# Nanobody design against a Mesorhizobium FAS1-like dehydratase domain-containing protein

Target, a FAS1-like dehydratase domain-containing protein from unclassified Mesorhizobium (possibly one domain of it): MAPIRSGDRIRRRSTLAAIEEKQGRTGPLTFVTVRHDIANESGPVIEEDQIIVYRGAEAAAASPAPPANSPLAASHERTIDIDPVLLFRYSALTFNGHRIHYDAPYATGVEHYPGLVIHGPLQATLLMNFAAAIVGQSPRRFSFRGVHPATGPQRLLLSATSPGQDGMALEARSSDGHVTVKATAQW

Starting nanobody, numbered sequentially along its chain: QVQLVESGGGSVQAGGSLRLSCAASGSSIINYDLGWYRQAPGKQRELVAAISSKGIIKYADFVKGRFTISRDNAKNTVYLQMNSLKPEDTAVYYCKATEVIDNPYMSGLSYWGQGTQVTVSS

Predicted complex (target, then binder):
């Protein structure tokens, strides 16, 4: 019996498979593995892992924060309340022991952050779920880049363009107006 | 998914009136918080008026009783009645809908309309 060929509909399902934080020479690096499962009508065909490197906020050389992104460019929004419980749960889920995410005296007194640091990959996960909610299915490709540190507790603003031929552009924005993560999603 | 279309904008002389409408499609607005925002050239978008799914209303301070927001859930439409218009009310007016959800961490999705121009001449 010959297999089904030529003209098969190819599907790709992308899932967040792993998140790993490492200390680089210029600051923290986050390695995010996204699993892509490629299938046709007969079942799975290809599995691949994509590793995305998020560079934490080394201070962009005293550059001032960009002005607030215009709401006119975004067609969709969602707010997310980040509290210490959410940060703790994310660290636990990802086996991330870095104290800046859950130990406020350490984050402020030793590492000199204004508060608990919000994981870059948590923000990326929230943006990816937001994209999926807008379109009704998980993106086939998702990439992100950290652009400014974020600390909580705070309310983040997630915003996204309408999906187009080139996919969707997304941002997470801190309550102080800084864009913290930029991302793109494609289907 | 909700789509929003504003209408009722146009040009009017100072002191005049306009009624803006925002027709929603794709879902009922009954469980949505609705609002009108405006953006003048070179300025940030600002809230004008909001009406919750429960009928609670809020106006920006500059409205000073001149505008009235209302909703008609049966027609899937939100309105902004604008009276005593001033030249400084000139802007593009946008409708926003936000789904009310029971989630302690996140809001429902928000949707924006494309906007309708209001021009008030002196």
């Amino acid at each position: 019996m010959a297999p089904i060929r030529s003209g098969d509909r190819i599907r790709r399902r992308s899932t967040l498979a792993a998140i790993e934080e490492k200390q680089g020479r210029t600051g923290p690096l986050t390695f995010v593995t996204v699993r892509h499962d490629i299938a046709n009508e007969s079942g799975p065909v290809i599995e691949e892992d994509q590793i995305i490197v998020y560079r934490g906020a080394e201070a962009a050389a005293a550059s001032p924060a960009p002005p607030a992104n215009s709401p006119l460019a975004a067609s969709h929004e969602r707010t997310i309340d980040i509290d210490p419980v959410l940060l703790f749960r994310y660290s636990a889920l990802t086996f991330n022991g870095h104290r800046i995410h859950y130990d406020a005296p350490y984050a402020t007194g030793v590492e000199h952050y204004p508060g608990l640091v919000i994981h870059g990959p948590l923000q990326a996960t929230l943006l990816m779920n937001f994209a999926a909610a807008i379109v009704g299915q998980s993106p086939r490709r998702f990439s992100f880049r950290g652009v400014h540190p974020a600390t909580g507790p705070q309310r983040l603003l997630l915003s996204a363009t309408s999906p187009g031929q080139d996919g969707m552009a997304l941002e997470a924005r801190s309550s102080d107006g800084h864009v913290t993560v930029k991302a793109t999603a494609q289907w | 998914q909700v789509q929003l279309v504003e209408s009722g904008g146009g040009s009017v002389q100072a002191g005049g009136s306009l009624r803006l409408s925002c027709a929603a499609s794709g879902s009922s607005i009954i469980n949505y918080d609705l609002g009108w925002y405006r953006q003048a050239p070179g300025k940030q978008r600002e809230l004008v008026a909001a009406i919750s799914s429960k009928g609670i209303i809020k106006y920006a301070d500059f409205v000073k009783g001149r505008f009235t927001i209302s909703r008609d859930n049966a027609k899937n439409t939100v309105y902004l009645q604008m009276n005593s218009l001033k030249p400084e009310d000139t802007a593009v007016y946008y409708c926003k809908a936000t789904e009310v959800i029971d989630n302690p961490y996140m809001s429902g999705l928000s949707y924006w309309g494309q906007g309708t121009q209001v021009t008030v001449s002196s």

All structures and binding effects described here are computed, not measured.

## L109V/S110F/Y111N

This triple replacement in the binder's CDR3 scores far below the starting design. Originally, Leu109 rests against target Arg78, Phe130, Ala133 and Ile134, Ser110 pairs its backbone with target Glu77, and Tyr111 lies against target His76. The variant has no reliable pose, and no single replacement can be blamed.

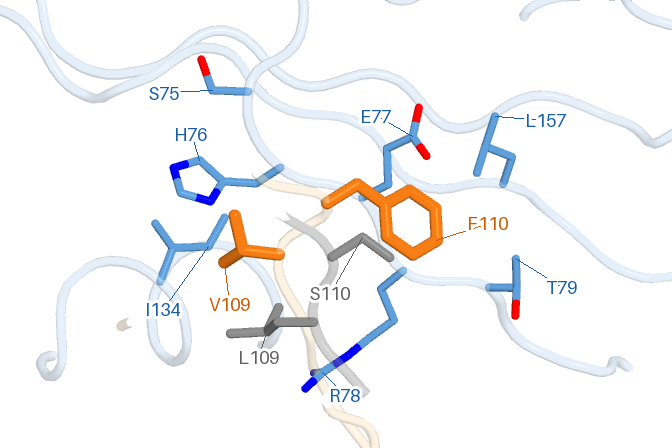
S110F and L109V overlaid on the starting pose near target Glu77, Arg78 and Ile134, with old side chains gray, new ones orange and target residues blue. The close-ups each come from a single predicted structure, whose polar contacts are dashed; some don't hold up in repeat predictions, and the text doesn't count them.

## M106N

M106N in CDR3 is predicted to be strongly deleterious, leaving no dependable binding mode. Met106 lies across target Arg78 and Ile80, and the shorter, polar asparagine probably cannot supply the same nonpolar contact.

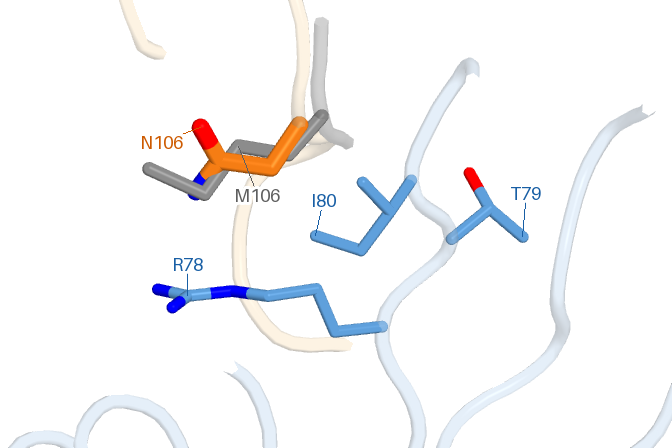
M106N beside target Arg78, Thr79 and Ile80.

## S107T

S107T comes out far behind in the prediction. The binder's Ser107 hydrogen-bonds through its backbone to target Arg78 and Thr79, and through its hydroxyl to Thr79's backbone and side chain. Threonine keeps a hydroxyl but yields no convincing pose, suggesting that its extra methyl group crowds this network.

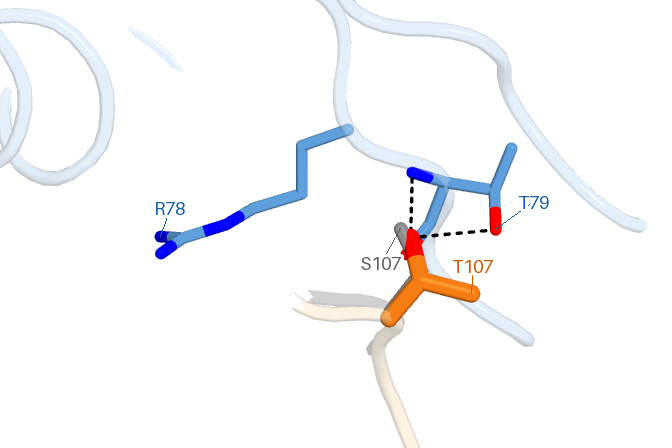
S107T beside target Arg78 and Thr79.

## L109I

L109I scores above the starting design and becomes the running best. Ile109 keeps leucine's contacts with target Arg78 and the helical residues Phe130, Ala133 and Ile134, and adds His76. Its different branching may fit this largely nonpolar patch better. The gain comes despite the loss of a salt bridge between binder Lys96 and target Glu77.

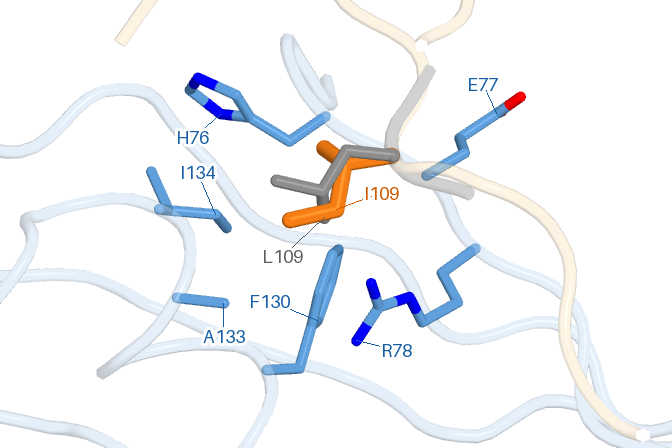
L109I among target His76, Arg78, Phe130, Ala133 and Ile134.

## I109F

I109F is computed to be highly unfavorable against the running best. Isoleucine's contacts with the target's strand and helix give way to an uncertain pose. Phenylalanine is also hydrophobic, so the likely problem is the size and shape of its ring.

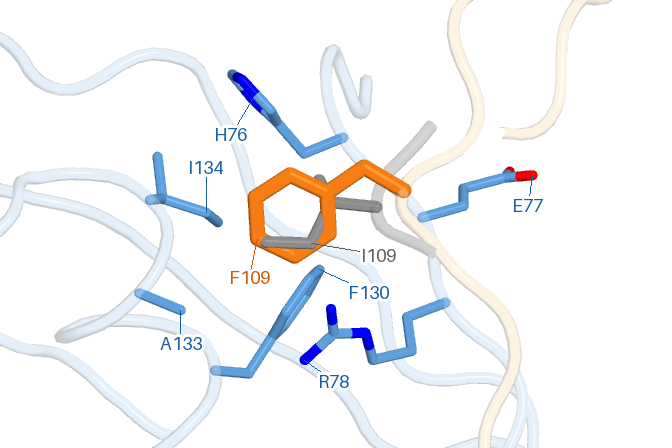
I109F among target His76, Arg78, Phe130, Ala133 and Ile134.

## S110R

S110R is predicted to be neutral and is not kept. Arg110 retains serine's backbone hydrogen bond and packing with target Glu77 and adds a salt bridge to it. The cost of desolvating the charges and ordering a long side chain may cancel that attraction.

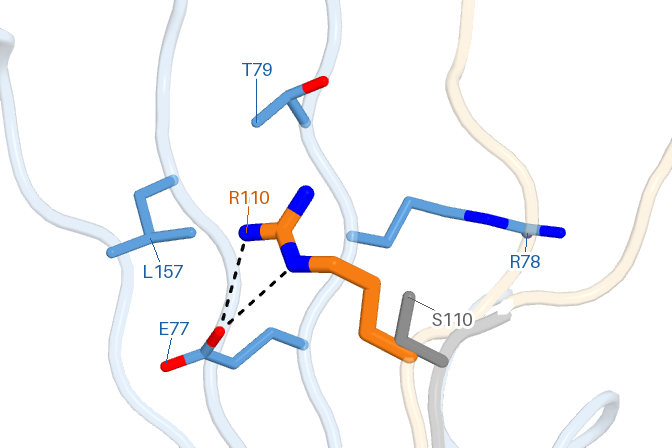
S110R near target Glu77, Arg78, Thr79 and Leu157.

## K96H

K96H in CDR3 scores level with the running best, so lysine stays. By now Lys96 only grazes target Glu77, and histidine makes no lasting target contact. There is apparently little to lose here.

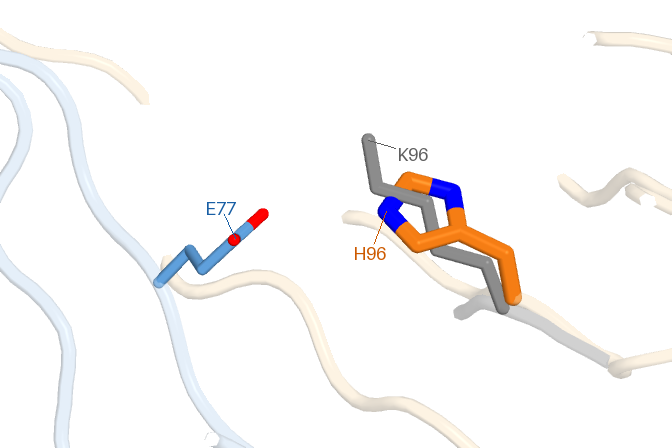
K96H near target Glu77.

## Y105G

The prediction puts Y105G about even with the running best, and tyrosine is retained. This CDR3 position forms a backbone-to-backbone hydrogen bond with target Asp81, which glycine makes too. The tyrosine ring seems to contribute little.

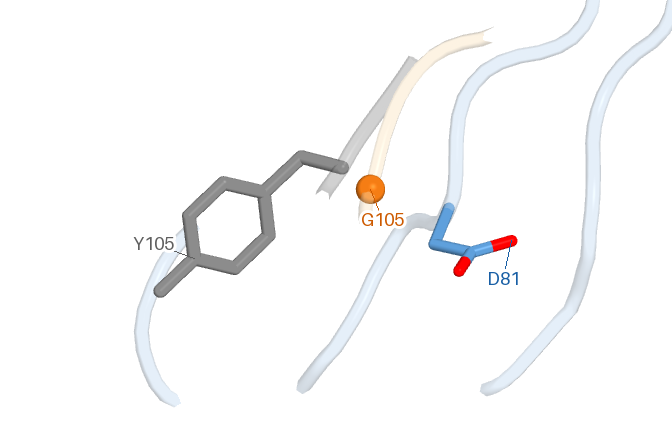
Y105G beside target Asp81.

## I109P

I109P scores far below the running best and cannot be placed on the target with confidence. Proline restricts the backbone and has less reach than isoleucine, so it may both distort CDR3 and vacate the patch around target Phe130.

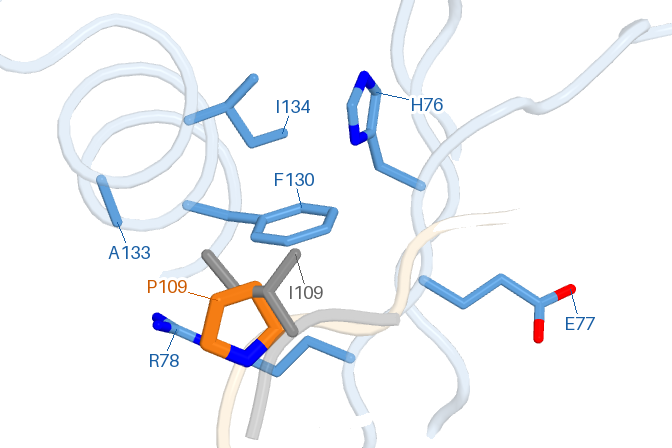
I109P among target His76, Arg78, Phe130, Ala133 and Ile134.

## Y105F/S107Q/I109L

Together these replacements are predicted to be strongly deleterious. No reliable pose remains to show the binder's former bonds to target Asp81 and Thr79 or its packing on the helix. Gln107 is the likeliest cause, since position 105 tolerates glycine, Leu109 is the starting residue, and even threonine fares badly at 107. The variant does not isolate it, however.

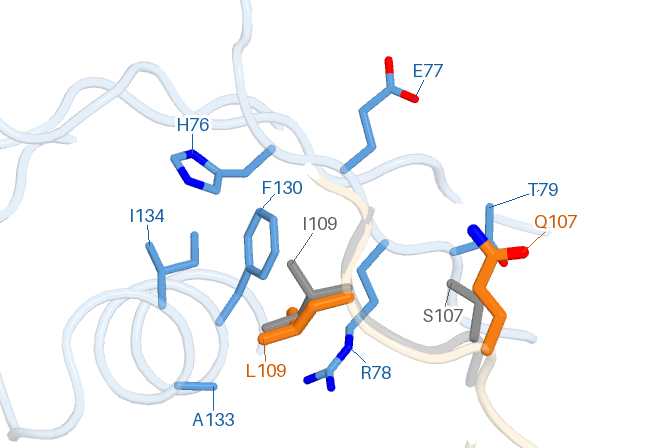
I109L and S107Q overlaid on the earlier pose near target Arg78, Thr79, Phe130 and Ile134.

## Y111L

Y111L comes out ahead in the prediction and joins Ile109 in the running best. Both tyrosine and leucine rest on target His76. A smaller side chain may settle there more easily, but the contacts themselves do not explain the gain.

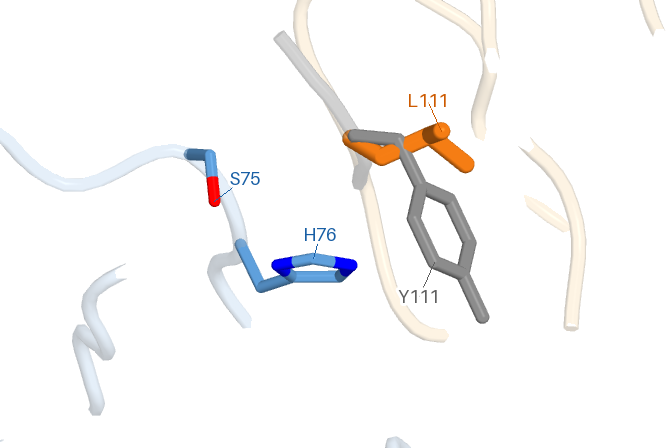
Y111L beside target Ser75 and His76.

## S53A/I101T/L111Y

This combination is computed to be unfavorable and is dropped. Binder positions 53 in CDR2 and 101 in CDR3 have no sustained target contact before or after, and position 111 still lies against target His76. Restoring tyrosine undoes the previous gain and could account for the decline, though the other replacements may contribute.

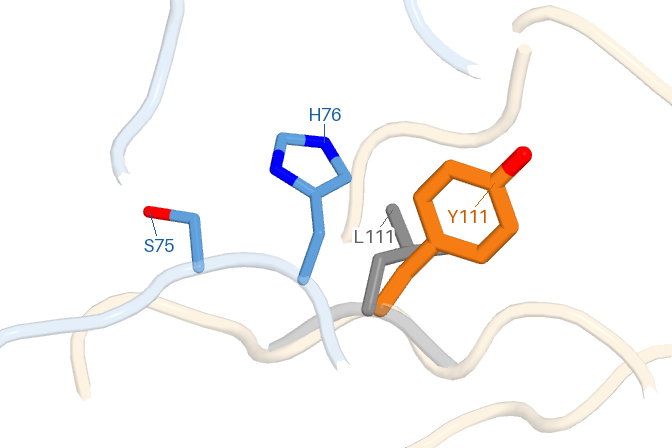
L111Y beside target Ser75 and His76.

## Y105L

Y105L is predicted to be neutral, leaving the running best unchanged. Like tyrosine and glycine, leucine holds the backbone hydrogen bond to target Asp81 without adding a side-chain contact.

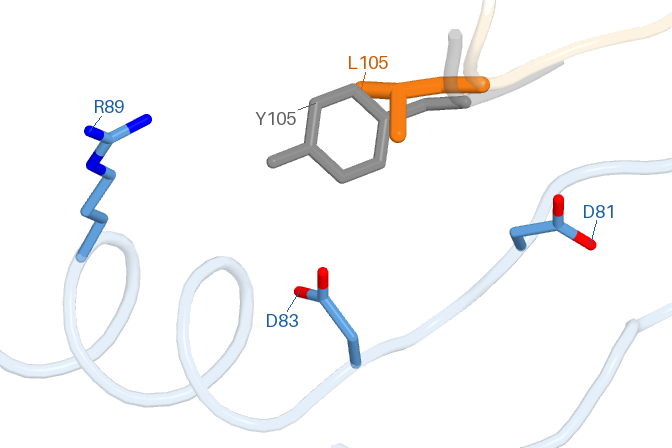
Y105L near target Asp81, Asp83 and Arg89.

## G108P

G108P falls far behind in the prediction, with no trustworthy pose. The binder's Gly108 only brushes target Glu77 and Arg78, but it sits between the closely engaged Ser107 and Ile109. Proline's rigid ring probably prevents the backbone shape that positions both.

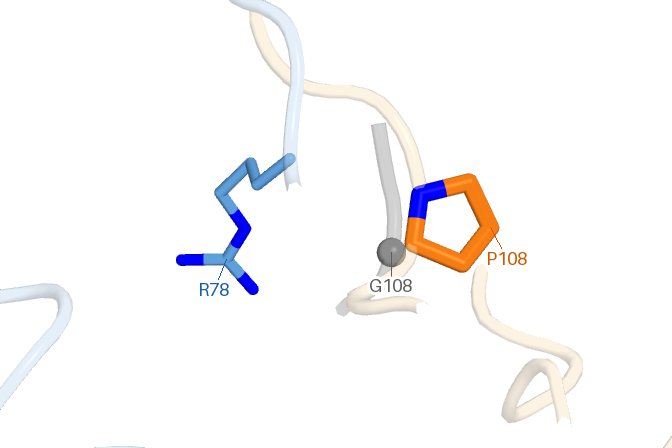
G108P beside target Arg78.

## S53A/Y105W/L111N

This variant scores above the running best, and all three replacements are carried forward. Trp105 keeps the backbone bond to target Asp81 and, unlike tyrosine, also packs against target Ile80. Asn111 trades leucine's packing on target His76 for a hydrogen bond. Ala53 remains without steady target contact, and Ile109 loses its contact with His76.

The added nonpolar contact and the new hydrogen bond are both plausible sources of the gain, but neither is tested alone. Ala53 and Asn111 each also appear in an earlier variant that scores lower, so neither guarantees a benefit.

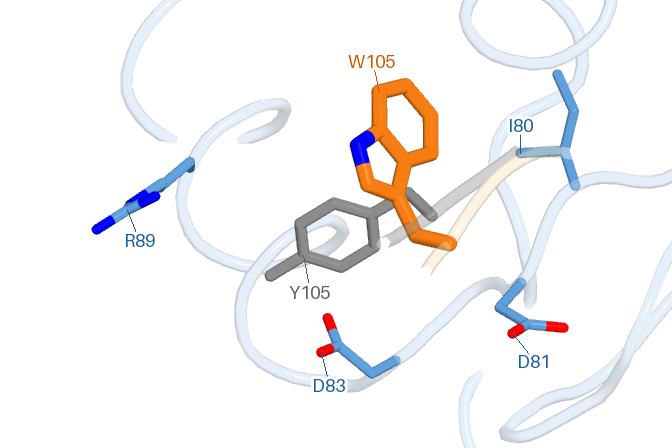
Y105W near target Ile80, Asp81, Asp83 and Arg89.

## S110L

S110L is computed to be highly unfavorable and is discarded. Ser110 pairs its backbone with target Glu77, whereas the leucine variant has no well-defined pose. Arginine's earlier tolerance argues against size alone. A branched, nonpolar side chain may simply sit poorly beside the glutamate.

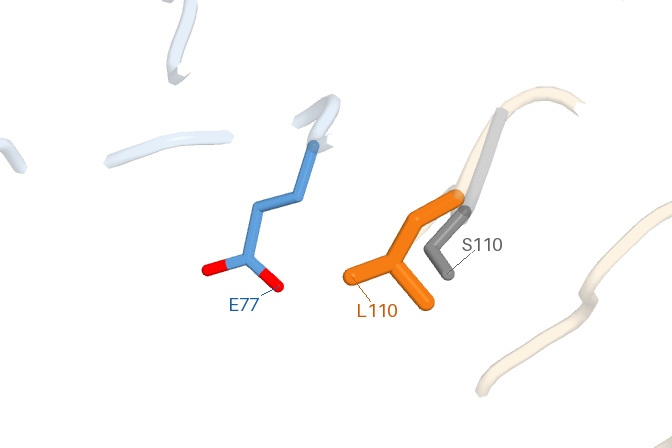
S110L overlaid on the earlier pose beside target Glu77.

## The resulting design

The overall best design carries S53A/Y105W/L109I/Y111N and scores far above the start, with moderate confidence in its predicted interface.

Final sequence: QVQLVESGGGSVQAGGSLRLSCAASGSSIINYDLGWYRQAPGKQRELVAAISAKGIIKYADFVKGRFTISRDNAKNTVYLQMNSLKPEDTAVYYCKATEVIDNPWMSGISNWGQGTQVTVSS

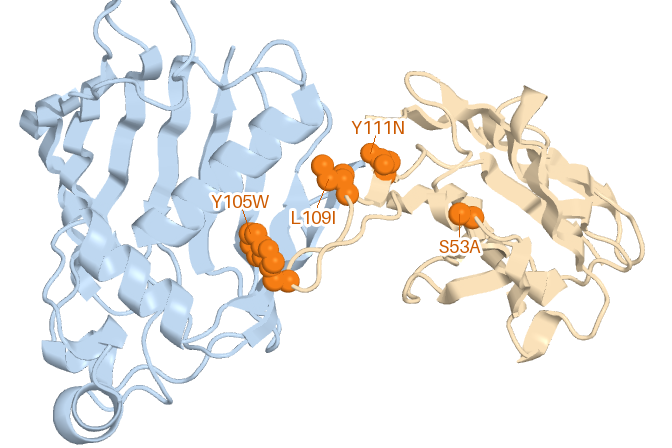
The whole final complex, with the target pale blue, the binder pale orange and side chains that differ from the start as orange spheres.

## What the target wants from a binder

The predictions favor a CDR3 that runs along the target strand from Ser75 to Asp81. Binder residues 105, 107, 110 and framework Trp112 pair their backbones with target Asp81, Thr79, Glu77 and Ser75, respectively. Trp112 also hydrogen-bonds to Glu77, while binder Gln1 rests on target Ile134.

Within CDR3, they favor methionine at 106 over target Arg78 and Ile80, a small serine at 107 bonding to Thr79, and glycine at 108. Position 109 scores best with isoleucine against target Phe130 and Ala133, while 110 accepts polar serine or arginine. Position 105 is permissive, with tryptophan able to reach target Ile80. Beside target His76, leucine at 111 scores above tyrosine, and asparagine is part of the best combination.

The predictions disfavor asparagine at 106, enlarging Ser107, proline at 108 or 109, phenylalanine at 109 and leucine at 110. A salt bridge to target Glu77 brings no evident predicted benefit.